# Antibody substitutions against a bacterial four-helix bundle protein

The target, a bacterial four-helix bundle protein: MNDLKDRTKKFALDVIRLCAQFPKSPEFQIITRQLMRSATSVAANYRAACRGKSKADFISKLSTVEEEADESLLWLEMLIELSQKAIPELRRLENEAQQLVAIMVSSKKTARGGDKGRP

The starting antibody Fv: VH: QVQLVQSGAEVKKPGSSVKVSCKASGYNFRRLAISWVRQAPGQGLEYLGIIIFIRGNENYNEKFKGRVTITADKSTSTAYMELSSLRSEDTAVYYCARTDGRKGFLRSAFDVWGQGTMVTVSS VL: DVVMTQSPLSLPVTLGQPASISCRSSQSLQTGWIKYSLYWFQQRPGQSPRRLIYEVSKRDSGVPDRFSGSGSGTDFTLKISRVEAEDVGVYYCMQANPLKVTFGQGTKLEIK

The predicted pose of the binder on its target:
Amino acid sequence: MNDLKDRTKKFALDVIRLCAQFPKSPEFQIITRQLMRSATSVAANYRAACRGKSKADFISKLSTVEEEADESLLWLEMLIELSQKAIPELRRLENEAQQLVAIMVSSKKTARGGDKGRP
Amino acid sequence: QVQLVQSGAEVKKPGSSVKVSCKASGYNFRRLAISWVRQAPGQGLEYLGIIIFIRGNENYNEKFKGRVTITADKSTSTAYMELSSLRSEDTAVYYCARTDGRKGFLRSAFDVWGQGTMVTVSS
Amino acid sequence: DVVMTQSPLSLPVTLGQPASISCRSSQSLQTGWIKYSLYWFQQRPGQSPRRLIYEVSKRDSGVPDRFSGSGSGTDFTLKISRVEAEDVGVYYCMQANPLKVTFGQGTKLEIK
Repeated sequence: MNDLKDRTKKFALDVIRLCAQFPKSPEFQIITRQLMRSATSVAANYRAACRGKSKADFISKLSTVEEEADESLLWLEMLIELSQKAIPELRRLENEAQQLVAIMVSSKKTARGGDKGRP
Repeated sequence: QVQLVQSGAEVKKPGSSVKVSCKASGYNFRRLAISWVRQAPGQGLEYLGIIIFIRGNENYNEKFKGRVTITADKSTSTAYMELSSLRSEDTAVYYCARTDGRKGFLRSAFDVWGQGTMVTVSS
Repeated sequence: DVVMTQSPLSLPVTLGQPASISCRSSQSLQTGWIKYSLYWFQQRPGQSPRRLIYEVSKRDSGVPDRFSGSGSGTDFTLKISRVEAEDVGVYYCMQANPLKVTFGQGTKLEIK
């Protein structure tokens, strides 16, 4: 039923495969290690949110997923900037992280029952 | 327009700690990072570390690891640098500097600086 | 760690004359498909540092065009085509390597 479980898992695995192709210098690995941590957290926390039993718990866990996806986006943006040439997989995963952020925002609004209180 | 406003000068005894604040007057946190740099009288610039506000991600100059702690409060747009076990050689002006990753991490690195905070450690 | 070495450390210059400051890194700032960046800062007496140059050669907004940066690999240069009185201060190069940053020792520019 939940294709976001599979999608977030695929995102994490694709990030790990991408990071394996990058230089192993200690200075550079500061970024790739952080990216792998945040991307795997996206998948793990989304899976945990699906097991949540209350609306508040679910929304809280989706906020964590959103933050980890946004952190992953930050590291991907940094890797793109550090690259001398375009790397299509970097761009694809940047776009995917951005979409996952938007999906978490939308999912939280849906979970709140669509209440459009004051902005 | 982003401004970095630091807390006022401090006079401290050896062995104590100091905590310097740096408030970012900007309206967008999502890619904000604050770095800390110090300058002893008549000396050059020395990097202490960085914090990225999104998740409180920190990285330190190894020379200061164990004595320096950098934290952030997203609700007030404020970064803090705390230096413990102060010695006379820690007497310096402490600066914060901004990186805004939305403008590009390389392009925006250290593009805005605070006014500096003088910390004097005297016996 | 990357060590940044500036020369000269003291640079007396006559008003209106050119000045040149060298910055050398202990290892190439451009290797394989990765690019690192090189920056120049100016610190006037009694003031906070101010960024002049980013990405080796790009001037920040409001920086006079008499300032120029150049270089590649391990060798980088800041040039001032015609020194003015307001240029007095200390100049620092800096490399940024993701979240690791290293400054040069500084070059004190003085009029005389």

The antibody's heavy chain (HC) faces a helical surface where acidic E67, E68, D70, E71, E77 and E81 surround hydrophobic L74, W75 and M78. The light chain (LC) covers residues between F22 and I30, along with the helix end and loop around L82 and Q84.

Antibody residues carry an HC or LC prefix and are numbered sequentially along each chain; unprefixed residues belong to the target. All structures and binding outcomes here are computed predictions, not measurements. Each mutant is made from, and compared with, the baseline, meaning the best design so far.

## The light-chain loops

What does LC I34F, in CDR-L1, do to predicted affinity?

It leaves it about the same, and the baseline stands. The isoleucine rests against P23 and F28, while the phenylalanine lies against E27, F28, I31 and L82. Both hydrogen bond to Q84 through their backbone. Either hydrophobic side chain seems adequate here.

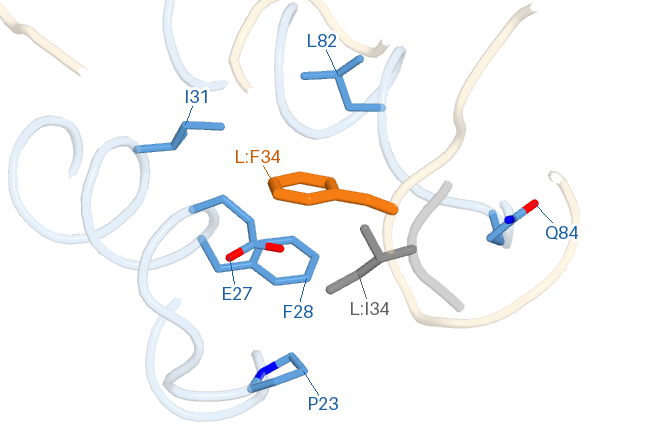
LC I34F near P23, E27, F28, I31, L82 and Q84, with the old side chain gray, the new one orange and target residues blue. Only one of the repeated predictions is pictured each time, with dashes for its possible hydrogen bonds; the text goes by what most predictions agree on, which may be fewer bonds.

How does the neighboring substitution LC K35T fare?

This mutant is a poorer predicted binder and is set aside. Threonine keeps the backbone pairing with L82 and adds a hydrogen bond to that backbone, but loses the lysine's packing against Q84. A short, branched side chain probably lacks the reach to cover this helix end.

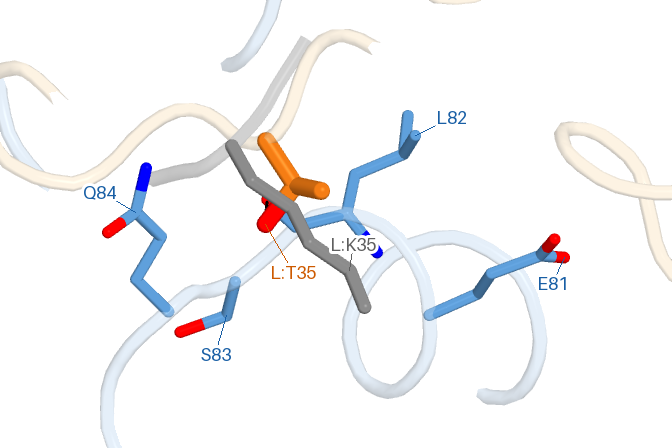
LC K35T beside E81, L82, S83 and Q84.

What follows from LC P98Y, in CDR-L3?

Expected affinity hardly moves, so proline stays. Where proline only grazes M78 and L82, tyrosine packs against both, as well as E27 and I31, and hydrogen bonds to the E27 backbone. HC N57 meanwhile loses contact with W75. A larger footprint does not guarantee a better design.

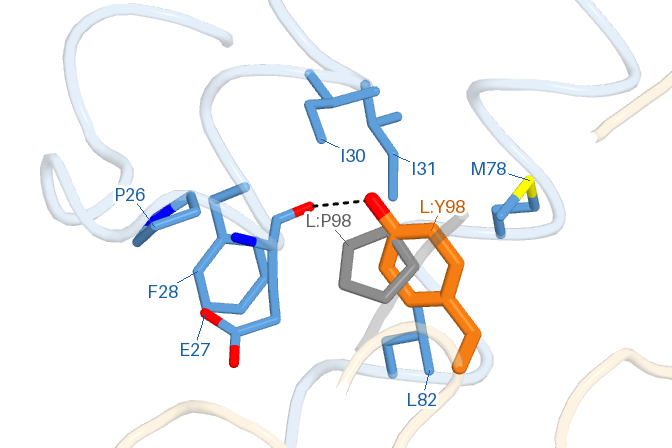
LC P98Y among target residues including E27, I31, M78 and L82.

## Around the hydrophobic patch

What happens when HC I52V in CDR-H2 is paired with HC L106Y in CDR-H3?

The pair is expected to reduce affinity and is dropped. Valine, one carbon smaller, only brushes L74 and W75, against which isoleucine packs. Tyrosine reproduces the leucine's contacts with E81 and L82. Looser hydrophobic packing at HC 52 is a plausible cause, though neither substitution is tested alone.

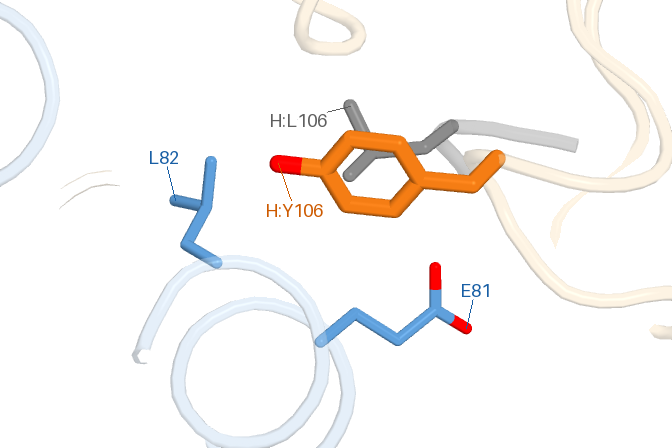
HC L106Y beside E81 and L82.

How does LC K100F, in CDR-L3, compare with the baseline?

The two are comparable predicted binders, and lysine is retained. Phenylalanine keeps the lysine's contact with E27 and extends to P26 and I30. These nonpolar neighbors suit an aromatic ring, so the contacts do not explain the lack of benefit.

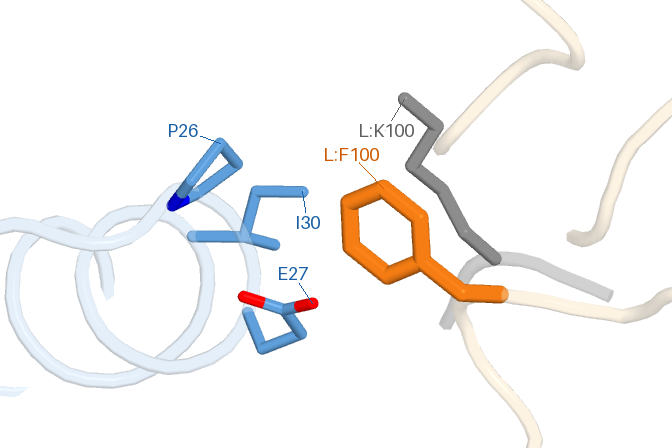
LC K100F beside P26, E27 and I30.

## CDR-H1 and CDR-L1

What is the effect of combining HC A33L with LC K35R?

This mutant is a better predicted binder and becomes the baseline. The alanine has no stable target contact, whereas leucine just reaches M78. Arginine preserves the lysine's contacts with L82 and Q84, packs against S83, and hydrogen bonds to the backbones of E81 and S83.

Its long side chain and multiple hydrogen-bond donors may suit the exposed carbonyls at a helix end. HC F105 also gains packing against E77 and E81. The credit belongs to the two substitutions jointly.

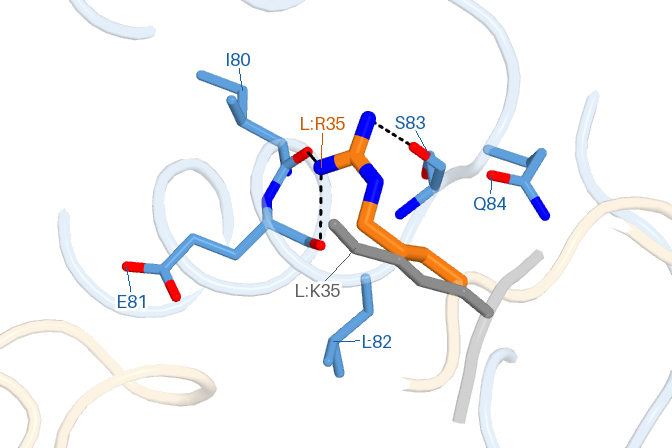
LC K35R alongside target residues I80 through Q84.

Does LC Y36V alter predicted binding?

Not appreciably, and the baseline is kept. Tyrosine makes only glancing contact with E27, and valine has no lasting contact with the target. The ring appears to contribute little to the interface.

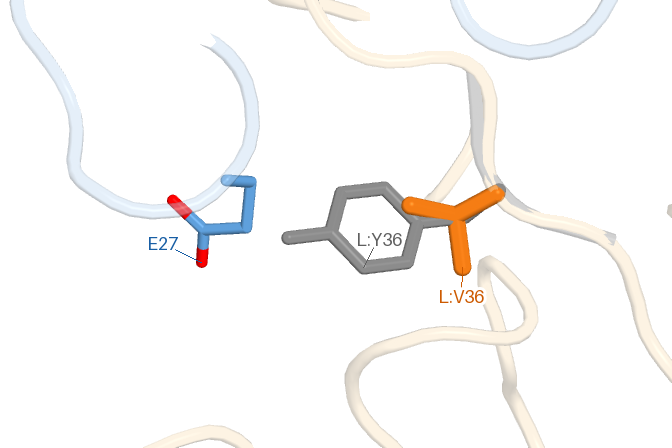
LC Y36V near E27.

## CDR-H2 and its surroundings

Where does HC E58T place the design?

It is expected to enhance affinity and is carried forward. Both side chains merely skim I30. Elsewhere, HC I52 gains packing against M78, while LC R35 loses its hydrogen bond to E81 and its packing against L82. These shifts give no clear explanation, although removing a negative charge may help against an acidic target surface.

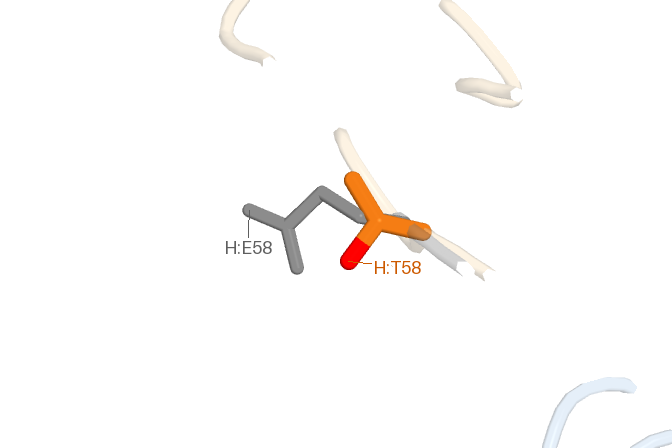
HC E58T, with no target residue near enough to show.

What comes of HC I54W?

A poorer predicted binder results, so isoleucine remains. It fits against E71, L74 and W75, whereas tryptophan loses W75. The salt bridge from HC R31 to D70 and the hydrogen bond from HC R30 to the E67 backbone also disappear, suggesting that the bulky ring disturbs its neighbors' fit.

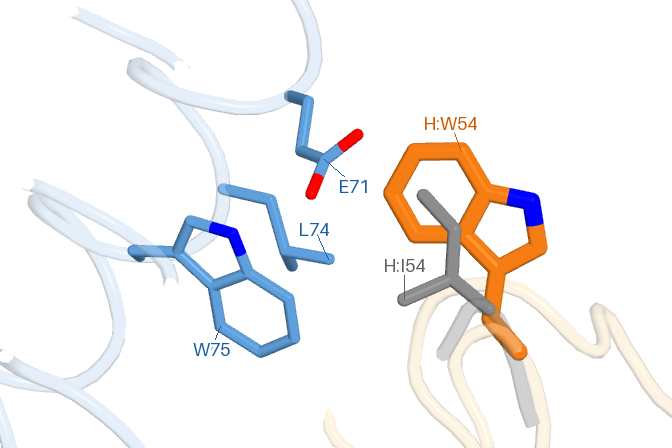
HC I54W beside E71, L74 and W75.

How does HC R55F fare together with LC L29A, in CDR-L1?

The combination is expected to reduce affinity and is not kept. Arginine forms salt bridges with E68 and E71, despite lying near the positive R37. Phenylalanine packs against E71, L74 and W75 but cannot pair with a charge, and HC I54 loses its packing against E71 and L74.

At LC 29, a faint contact with Q84 becomes a backbone hydrogen bond. The lost salt bridges are a likely cause, but the double mutant cannot establish that.

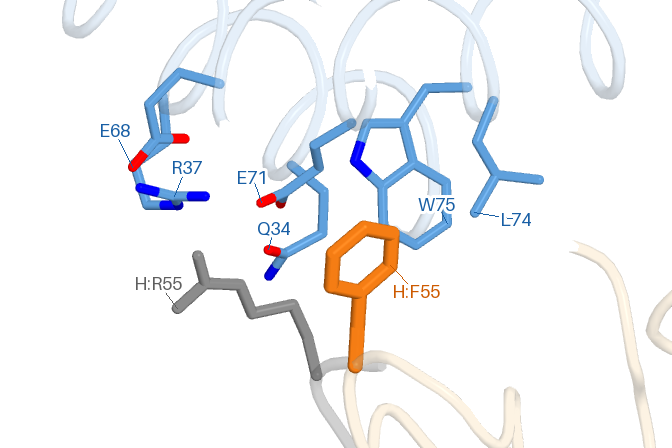
HC R55F among Q34, R37, E68, E71, L74 and W75.

## CDR-H3, CDR-L3 and CDR-H2

What difference does HC F105H make in CDR-H3?

Predicted affinity is essentially unchanged, and phenylalanine stays. Its ring spans L74, E77, M78 and E81. Histidine keeps M78 and E81, including the backbone hydrogen bond, and adds another hydrogen bond to E81. The polar gain may offset the lost packing.

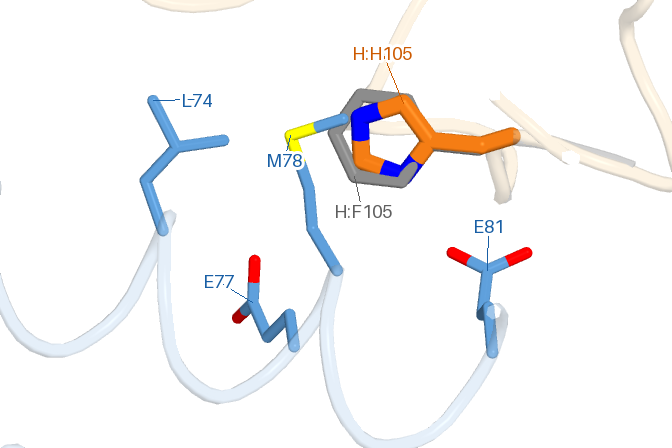
HC F105H beside L74, E77, M78 and E81.

What do HC N57D in CDR-H2 and LC L99N in CDR-L3 do together?

They make a much poorer predicted binder, which is discarded. The leucine lies against E27, I31 and M78, but its polar replacement retains only E27. At HC 57, aspartate gains a hydrogen bond to Q34 and loses I30. Other heavy-chain contacts with I30, W75 and M78 vanish too. Lost hydrophobic packing probably matters, although each substitution's share is unknown.

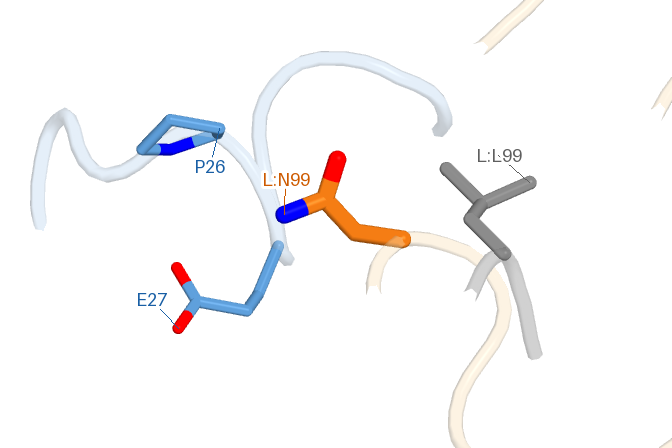
LC L99N near P26 and E27, with the old binder superimposed on the new pose.

How does LC V101A, in CDR-L3, turn out?

Affinity is expected to be enhanced, and this mutant becomes the baseline. Neither valine nor alanine makes sustained contact with the target. Nearby, E27 trades a salt bridge with LC K100 for a hydrogen bond with LC N97. The smaller side chain may let the loop settle differently, an indirect effect.

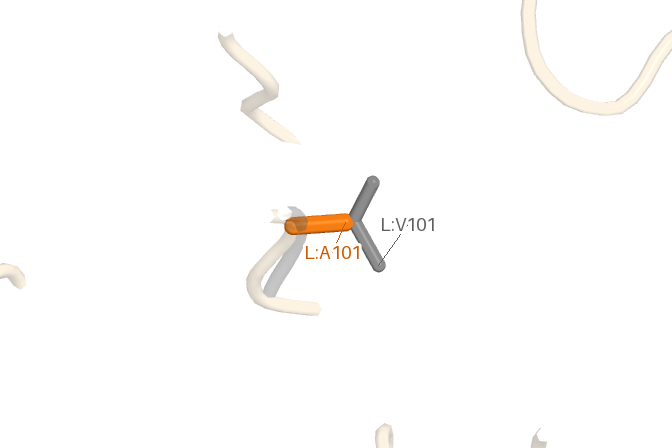
LC V101A, with no target residue close enough to appear.

What results from HC R55D in CDR-H2 plus HC F105R in CDR-H3?

These substitutions are expected to reduce affinity, leaving the baseline in place. At HC 55, aspartate loses the E71 salt bridge and the Q34 contact, keeping only W75. At HC 105, arginine gains salt bridges with E77 and E81 but gives up L74. The bridge from HC R31 to D70 also breaks. Repulsion between aspartate and the acidic helix could outweigh the gains, though either substitution may contribute.

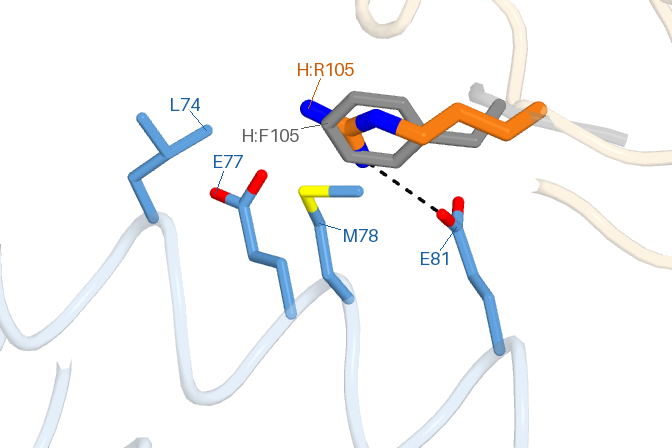
HC F105R beside L74, E77, M78 and E81.

What does HC N57E do in CDR-H2?

It gives a similar predicted binder and is not adopted. Glutamate keeps the asparagine's packing against I30 and Q34 and adds a hydrogen bond to Q34. Negative charge thus seems tolerable here, which hints, without proving it, that LC L99N is the more damaging partner of HC N57D.

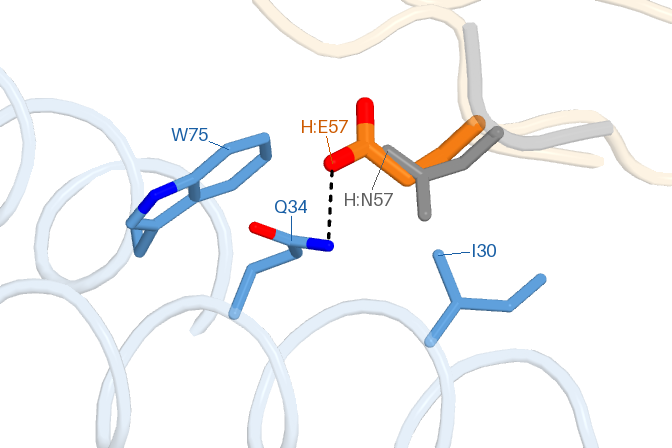
HC N57E near I30, Q34 and W75.

## The whole interface

The best design carries HC A33L, HC E58T, LC K35R and LC V101A. It is a far better predicted binder than the start, and its interface is modelled with confidence.

Its sequence: VH: QVQLVQSGAEVKKPGSSVKVSCKASGYNFRRLLISWVRQAPGQGLEYLGIIIFIRGNTNYNEKFKGRVTITADKSTSTAYMELSSLRSEDTAVYYCARTDGRKGFLRSAFDVWGQGTMVTVSS VL: DVVMTQSPLSLPVTLGQPASISCRSSQSLQTGWIRYSLYWFQQRPGQSPRRLIYEVSKRDSGVPDRFSGSGSGTDFTLKISRVEAEDVGVYYCMQANPLKATFGQGTKLEIK

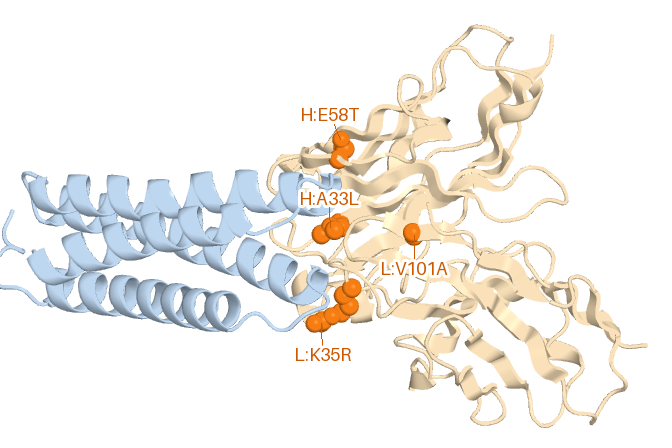
The final complex, with the target pale blue, the antibody pale orange and side chains that differ from the start as orange spheres.

## What this target wants from a binder

The predictions favor a hydrophobic center with positive charges at its edge. HC I52, HC I54, HC F105 and LC L99 together cover I30, I31, L74, W75 and M78, while LC W33 and LC I34 meet F28. Medium-sized aliphatic side chains appear to suit HC 52, HC 54 and LC 99, and HC 105 accepts phenylalanine or histidine.

At the edge, arginines at HC 30, HC 31 and HC 55 pair with the acidic D70, E71 and E77. A long hydrogen-bond donor seems preferred at LC 35, beside the helix end. Threonine at HC 58 and alanine at LC 101 are favored despite having little or no target contact.

The predictions disfavor tryptophan at HC 54 and threonine at LC 35. With less certainty, because the evidence comes from double mutants, they argue against shrinking HC 52, removing the positive charge at HC 55 or making LC 99 polar. Aromatic rings at LC 34, LC 98 or LC 100 add contacts without enhancing expected affinity.